# Mutations in a nanobody against an anti-sigma factor antagonist

The target is an anti-sigma factor antagonist from Eubacteriales.

Target sequence: MLDINMKENGKELTVELKGELNVGTSPELEQALKGKLEEVDKLIFDLSGLEYISSAGLRVLLFSHQTVSKNGTMIIRNLTDEVKDIFEVTGFSDAMNIE

Starting nanobody, numbered sequentially rather than by an antibody scheme: QVQLVESGGGSVQAGGSLRLSCAASGSVSSVEIYGWFRQAPGKEREGVAALDGDGKPLYYANSVKGRFTVSLDNAKNTVYLQMNSLKPEDTALYYCAAAPIFRFNPDLPENYDYWGQGTQVTVSA

Co-folded model of the target and the binder:
Amino acid sequence: MLDINMKENGKELTVELKGELNVGTSPELEQALKGKLEEVDKLIFDLSGLEYISSAGLRVLLFSHQTVSKNGTMIIRNLTDEVKDIFEVTGFSDAMNIE
Amino acid sequence: QVQLVESGGGSVQAGGSLRLSCAASGSVSSVEIYGWFRQAPGKEREGVAALDGDGKPLYYANSVKGRFTVSLDNAKNTVYLQMNSLKPEDTALYYCAAAPIFRFNPDLPENYDYWGQGTQVTVSA
């Protein structure tokens, strides 16, 4: 189960995720982001409700980072302990702007 | 443990094509990412292309975009690198690599645990 809440404020997009981002739910996030990332200067993922992320989920974050970094900035906020550990072993914690 | 065996290298004229194969065996179900790397004499090993364990492409080096295609045949556990419009600059020893953990920088050799022996590609002017 994944709940996706998106807020647009000018060229800033905030994406709040609750639940699990895995092979079954990652397509929902991909579809929600489709066409939106090229327009923003700032993309914020609020992961305070994200309990788990798999490689499929990390792939979506990688593509989002690559797309937004062409013209803006991607920020990760509020990592849970388990997702933080995954970010550290996969190298995402060193590569991402985490607040 | 995962074993990787590359094949398909050889000599070809500029503008030609080659298809490299990387046969994976052992604990292949644990592989999260496959990568192709190359190393020319006197240069550092560089990432060429990468795909995940489902065969979805993750990375192409700028120097090969539009000319090279990476793919995975899950039934044969074999990764392919189709190389078209080859240039003398593509001359190198090509390596297949694999890792059980998906990592942010799939172009970095240090993020891969298993490596093949390499197959030589030589492109003459």
């Amino acid at each position: 189960m994944l709940d996706i809440n998106m807020k647009e404020n000018g060229k800033e997009l905030t994406v709040e995720l609750k639940g699990e981002l895995n092979v079954g739910t990652s397509p929902e996030l991909e579809q929600a982001l489709k066409g939106k990332l090229e327009e923003v200067d700032k993309l914020i993922f609020d992961l305070s409700g994200l309990e788990y992320i798999s490689s499929a989920g990390l792939r979506v974050l990688l593509f989002s980072h690559q797309t937004v970094s062409k013209n803006g900035t991607m920020i990760i906020r509020n990592l849970t302990d388990e997702v933080k550990d995954i970010f550290e072993v996969t190298g995402f914690s060193d590569a991402m702007n985490i607040e | 443990q995962v074993q990787l065996v590359e094949s398909g290298g050889g000599s070809v004229q500029a503008g030609g094509s080659l298809r490299l194969s990387c046969a994976a065996s052992g604990s292949v179900s644990s592989v999260e990412i496959y990568g192709w790397f190359r190393q020319a004499p006197g240069k550092e090993r560089e990432g060429v292309a990468a795909l995940d364990g489902d065969g979805k492409p993750l990375y192409y080096a700028n120097s090969v975009k539009g000319r090279f295609t990476v793919s995975l045949d899950n039934a044969k556990n074999t990764v392919y690198l189709q190389m078209n419009s080859l240039k003398p600059e593509d001359t190198a020893l090509y390596y297949c690599a694999a890792a059980p953990i998906f990592r942010f920088n799939p172009d970095l050799p240090e993020n891969y645990d298993y490596w093949g022996q390499g197959t030589q590609v030589t492109v003459s002017a």

All structures and outcomes here are computed predictions, untested by experiment.

## Trial 1: Isoleucine in place of Arg103

With Ile103 in the binder's CDR3 loop, interaction with the target is predicted to be disfavoured. A branched hydrocarbon replaces a long, positive side chain, but neither design can be placed reliably on the target, so contacts cannot explain the result. The starting sequence remains the working design.

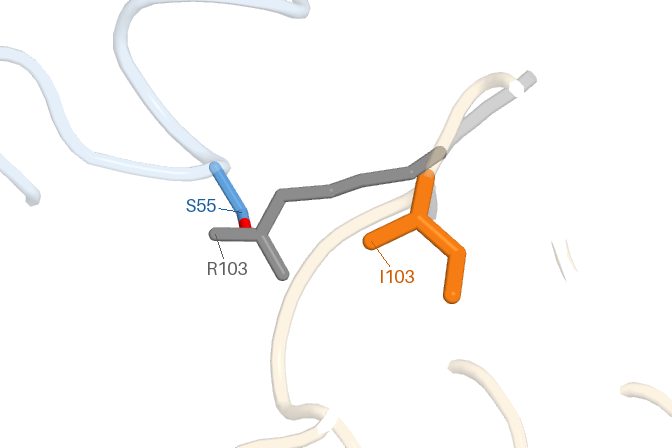
Isoleucine (orange) in place of binder Arg103 (gray), with target Ser55 (blue) and the old binder laid onto the new pose. These views use one predicted model apiece and draw its polar contacts as dashes; the description keeps to bonds found in a majority of the models.

## Trial 2: Tyrosine in place of Lys56, tryptophan in place of Asn105

With Tyr56 and Trp105, predicted binding improves over the working design. A credible pose emerges, with Tyr56 in CDR2 against target Arg59 and Trp105 in CDR3 against target Ala95. An aromatic ring plausibly suits arginine better than another positive charge does, and tryptophan offers alanine a broad nonpolar face. Either mutation could be responsible, and both are carried forward.

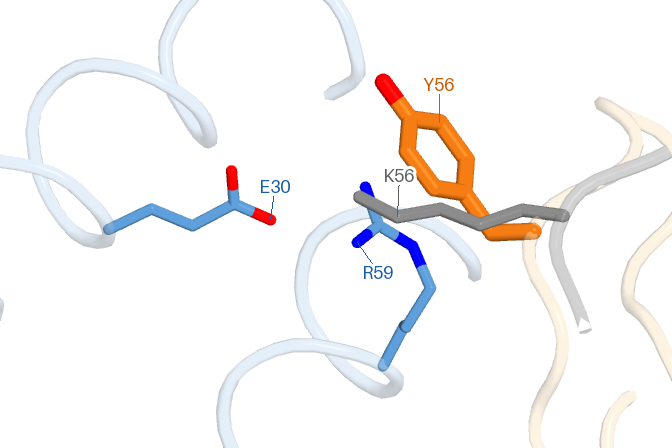
Tyrosine in place of binder Lys56, with target Glu30 and Arg59.

## Trial 3: Arginine in place of Gly53, lysine in place of Arg103

Per the model, binding moves upward with Arg53 and Lys103. Position 53 in CDR2 makes no consistent contact before or after. Binder Lys103 keeps arginine's packing against target Thr90 and adds a hydrogen bond to the backbone of target Val89, while binder Trp105 gains contact with target Asp94. The new bond may contribute, though its effect is not isolated. Both mutations are kept.

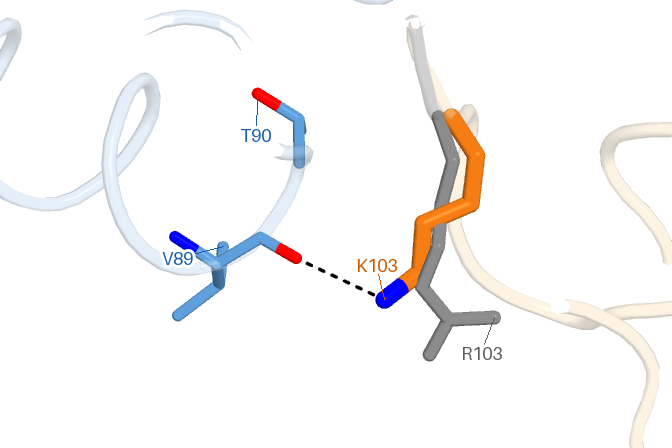
Lysine in place of binder Arg103, with target Val89 and Thr90.

## Trial 4: Valine in place of Phe102, histidine in place of Phe104

The Val102 and His104 variant gives a large loss in predicted affinity. In CDR3, Phe102 had rested against target Ser55, Leu58, Arg59, Leu62 and Phe92, and Phe104 against target Leu62, His65, Phe92, Ala95 and Met96. Small valine and polar histidine probably cover this largely hydrophobic surface poorly, and no reliable pose remains. Both phenylalanines stay.

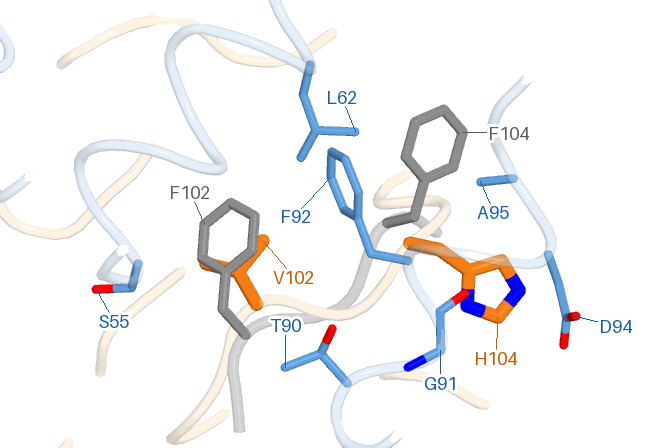
Valine and histidine in place of binder Phe102 and Phe104, with target Ser55, Leu62, Thr90, Phe92 and Ala95 among the residues drawn.

## Trial 5: Asparagine in place of Leu58, phenylalanine in place of Trp105

With Asn58 and Phe105, interaction is predicted to be strongly disfavoured. The binder's Leu58, in CDR2, had packed against target Arg59 and Phe63, whereas polar asparagine only grazes target Arg59, Leu62 and Gln66. Binder Phe105 still meets target Ala95 but no longer Asp94. Packing thins at both sites, so the cost cannot be assigned to one. Neither mutation is kept.

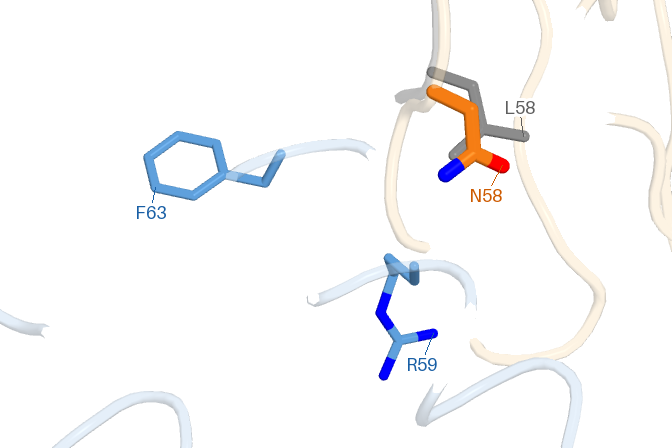
Asparagine in place of binder Leu58, with target Arg59 and Phe63.

## Trial 6: Methionine in place of Trp105

With Met105, predicted binding deteriorates sharply against the working design. Tryptophan had lain against target Asp94 and Ala95, while methionine finds no lasting contact. Hydrophobicity alone seems insufficient, and a broad, rigid ring may reach this patch better than a flexible chain. Binder Trp105 stays.

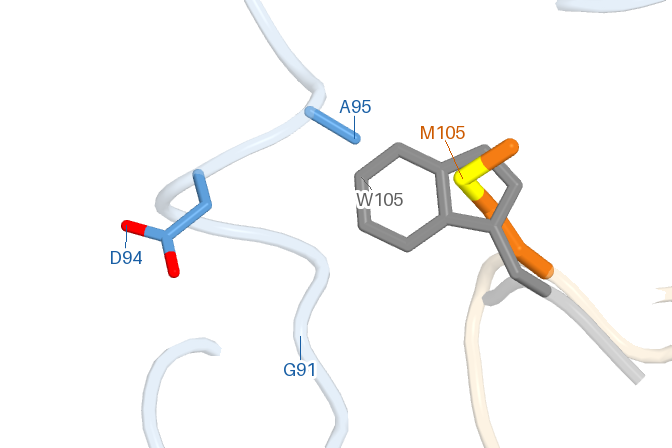
Methionine in place of binder Trp105, with target Gly91, Asp94 and Ala95.

## Trial 7: Valine in place of Tyr56, glutamine in place of Lys103

Modelled binding moves far downward with Val56 and Gln103, and the pose becomes uncertain. Valine lacks the ring that lay against target Arg59. Glutamine can donate hydrogen bonds, but lacks the charge and reach of the lysine that bonded to target Val89. Either change could account for the decline, and both are discarded.

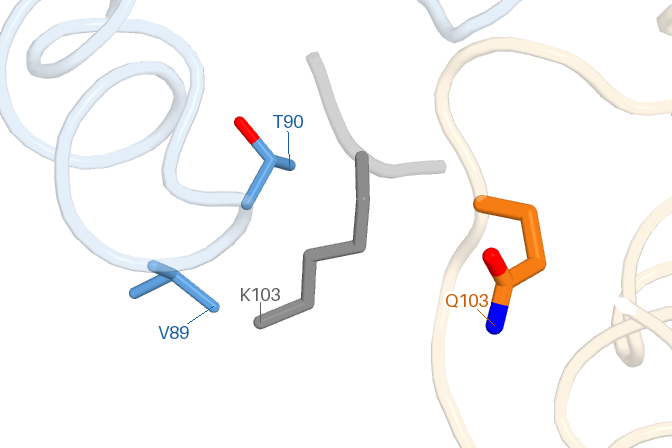
Glutamine in place of binder Lys103, with target Val89 and Thr90.

## Trial 8: Alanine in place of Pro57

The Ala57 variant gives a gain in predicted affinity. Both residues at this CDR2 position only brush target Phe63, so contacts do not explain the gain. Removing proline's backbone constraint may let the neighbouring binder residues settle more comfortably. Ala57 joins the working design.

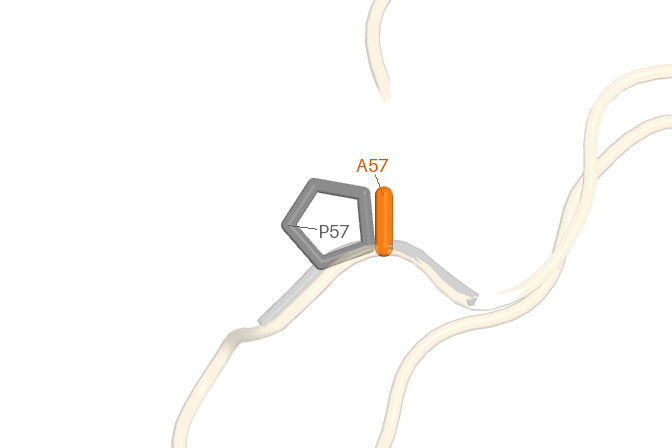
Alanine in place of binder Pro57, with no target residue close enough to draw.

## Trial 9: Leucine in place of both Tyr56 and Phe104

With Leu56 and Leu104, interaction is expected to be strongly disfavoured. Binder Tyr56 had contacted target Arg59, and binder Phe104 had combined extensive packing with a backbone-to-backbone hydrogen bond to target Thr90. The variant has no dependable pose. Leucine is hydrophobic but lacks a flat ring, suggesting that shape matters at one or both sites. Neither mutation is retained.

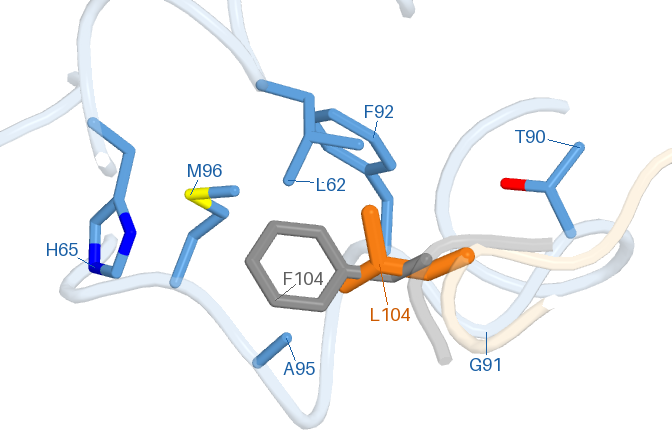
Leucine in place of binder Phe104, with target Leu62, His65, Thr90, Gly91, Phe92, Ala95 and Met96.

## Trial 10: Threonine in place of Val28, leucine in place of Pro106

With Thr28 and Leu106, computed binding improves over the working design. Position 28 in CDR1 has no consistent contact in either form. In CDR3, Leu106 lightly touches target Leu62, where proline had no stable contact, and binder Leu58 now packs against that same residue. Better coverage of this hydrophobic spot may help, but the two mutations are not tested separately. Both are carried forward.

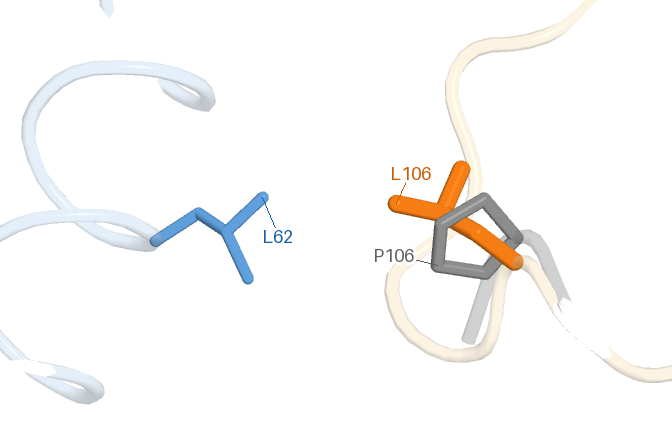
Leucine in place of binder Pro106, with target Leu62.

## Trial 11: Asparagine in place of Ala99

Per the model, binding moves upward with Asn99. Neither residue at this CDR3 position makes a persistent target contact, so the interface offers no direct explanation, although an effect on loop shape is possible. Asn99 is kept.

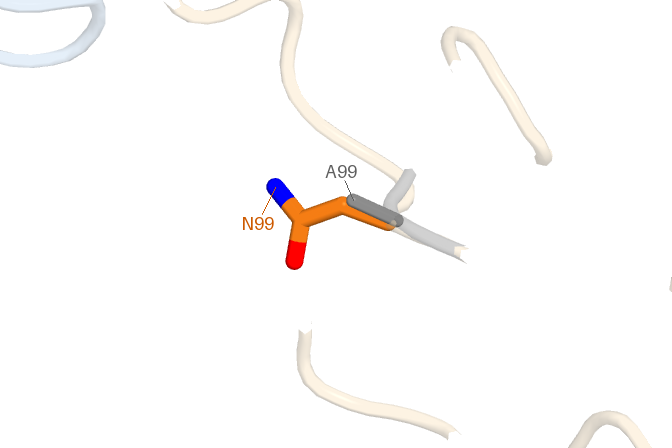
Asparagine in place of binder Ala99, with no target residue near enough to show.

## Trial 12: Glutamate in place of Lys103

The Glu103 variant gives a large loss in predicted affinity and cannot be placed reliably. Lysine had packed against target Thr90 and bonded to the backbone of target Val89. A negative carboxylate cannot donate a hydrogen bond to a backbone carbonyl. A preference for a long, positive donor would explain this result and fits the earlier isoleucine and glutamine variants. Binder Lys103 stays.

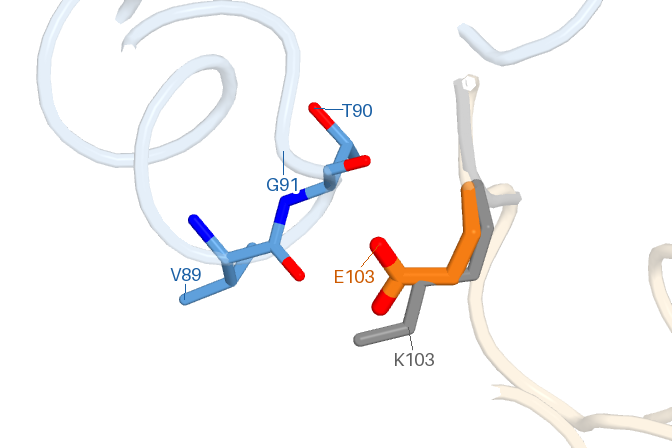
Glutamate in place of binder Lys103, laid onto the earlier design's pose, with target Val89, Thr90 and Gly91.

## Trial 13: Aspartate in place of Ala57

With Asp57, interaction is predicted to be essentially unaffected. Like alanine, aspartate only skims target Phe63. Tolerance of a new charge fits the idea that the earlier gain here comes from removing proline more than from adding a particular side chain. The working design keeps Ala57.

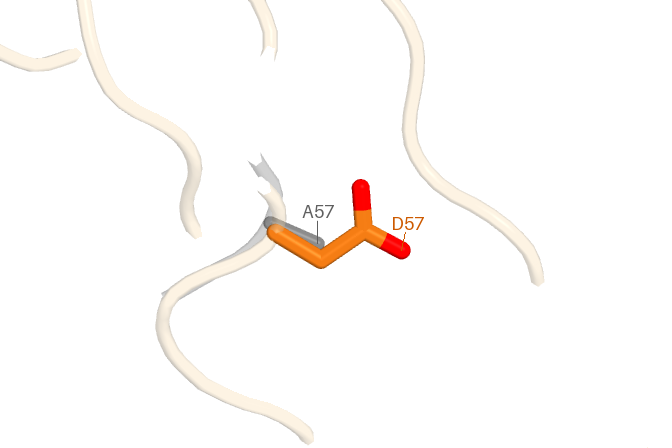
Aspartate in place of binder Ala57, with no target residue within drawing range.

## Trial 14: Alanine in place of Asp52

With Ala52, predicted binding deteriorates against the working design. Asp52 in CDR2 had formed a salt bridge with target Arg59, which small, neutral alanine hardly reaches. Binder Leu58 also loses its packing against target Leu62 and its backbone hydrogen bond to target Gln66. A new contact between binder Tyr56 and target Phe63 apparently fails to compensate. The charge pair may help position the whole loop, and Asp52 stays.

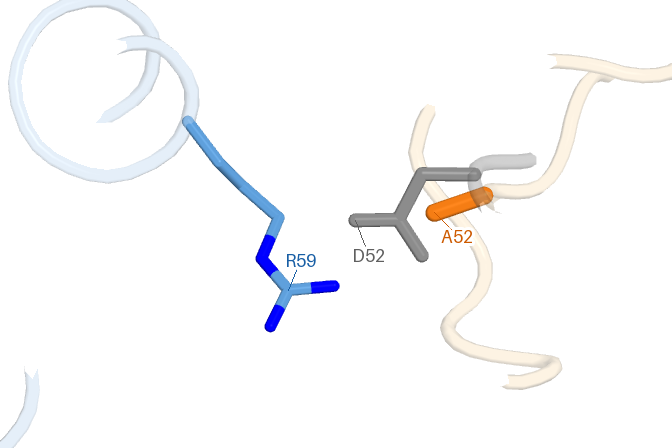
Alanine in place of binder Asp52, with target Arg59.

## Trial 15: Lysine in place of Tyr56, proline in place of Ala57

Modelled binding moves steeply downward with Lys56 and Pro57, both restored from the starting sequence. Their positions lose the packing against target Arg59 and the light touch on target Phe63, and binder Leu58 parts from target Leu62. Charge repulsion and a constrained backbone may both contribute, though only proline has been compared on its own. Both reversions are discarded.

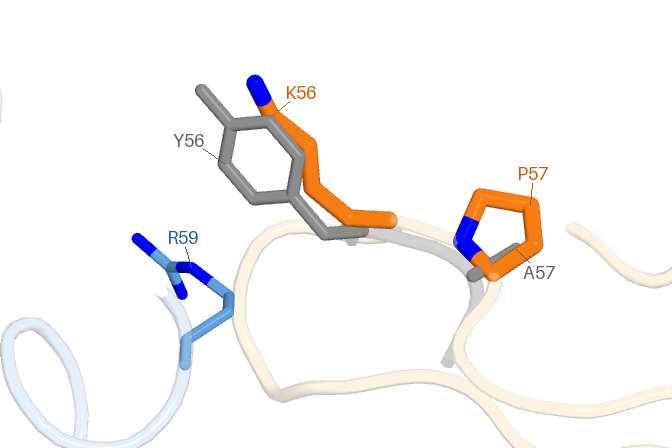
Lysine and proline in place of binder Tyr56 and Ala57, with target Arg59.

## Trial 16: Isoleucine in place of Phe102

The Ile102 variant brings a large loss in predicted affinity. Isoleucine retains contact with target Ser55 and Leu58 but gives up target Arg59, Leu62 and Phe92. The binder's own Leu58 also loses its packing against target Leu62 and its bond to target Gln66. The phenyl ring appears to span a surface that a shorter, branched side chain cannot. Binder Phe102 stays.

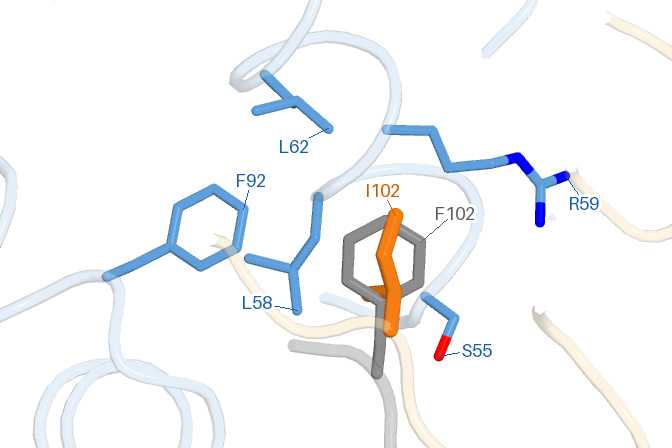
Isoleucine in place of binder Phe102, with target Ser55, Leu58, Arg59, Leu62 and Phe92.

## Trial 17: Phenylalanine in place of Leu58, tyrosine in place of Phe104

With Phe58 and Tyr104, interaction is predicted to be strongly disfavoured. Binder Phe58 keeps contact with target Arg59, Leu62 and Gln66 but loses Phe63. Binder Tyr104 trades packing against target His65 for a hydrogen bond to it and keeps its other contacts. These modest changes do not readily explain so large a decline. Extra bulk at position 58 or the cost of burying a hydroxyl at 104 might be responsible. Neither mutation is kept.

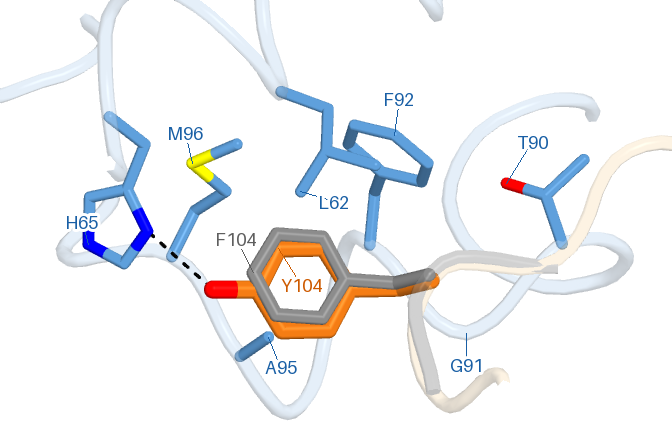
Tyrosine in place of binder Phe104, with target Leu62, His65, Thr90, Gly91, Phe92, Ala95 and Met96.

## The final design

The best design is the working design reached in trial 11. It carries the mutations to Thr28, Arg53, Tyr56, Ala57, Asn99, Lys103, Trp105 and Leu106. Its predicted binding is far better than that of the start, and its interface is modelled with confidence.

Final sequence: QVQLVESGGGSVQAGGSLRLSCAASGSTSSVEIYGWFRQAPGKEREGVAALDRDGYALYYANSVKGRFTVSLDNAKNTVYLQMNSLKPEDTALYYCAANPIFKFWLDLPENYDYWGQGTQVTVSA

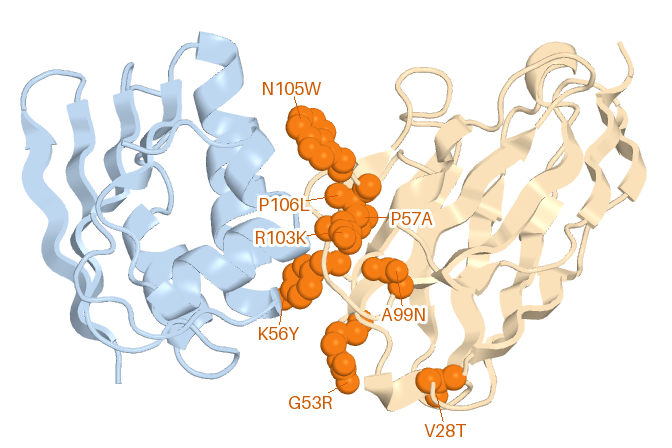
The final complex, with the target pale blue, the binder pale orange and side chains that differ from the start as orange spheres.

## What this target wants from a binder

The predictions favour aromatic CDR3 side chains over a mostly helical site around target Leu62, Phe92 and Ala95. Binder Phe102 and Phe104 provide the broadest packing, Trp105 lies against target Ala95, and Lys103 donates a hydrogen bond to the target backbone at Val89. Single mutations support the choices at 102, 103 and 105, whereas position 104 is tested only alongside other changes.

In CDR2, the predictions favour surrounding target Arg59 with negative charge and packing surface. Binder Asp52 and Asp54 supply salt bridges, Tyr56 supplies a ring, and Leu58 extends the packing to target Leu62 and Phe63. Elsewhere, binder Glu32 hydrogen-bonds to target Ser55 and binder Ile101 rests against target Thr90, though these two, like Asp54, are never varied.

The predictions argue against removing the binder's charge at 52, placing proline at 57, reversing the charge at 103, or exchanging the rings at 102 and 105 for aliphatic side chains. Paired mutations suggest similar caution about replacing binder Tyr56, Leu58 or Phe104, even when a replacement adds a hydrogen bond.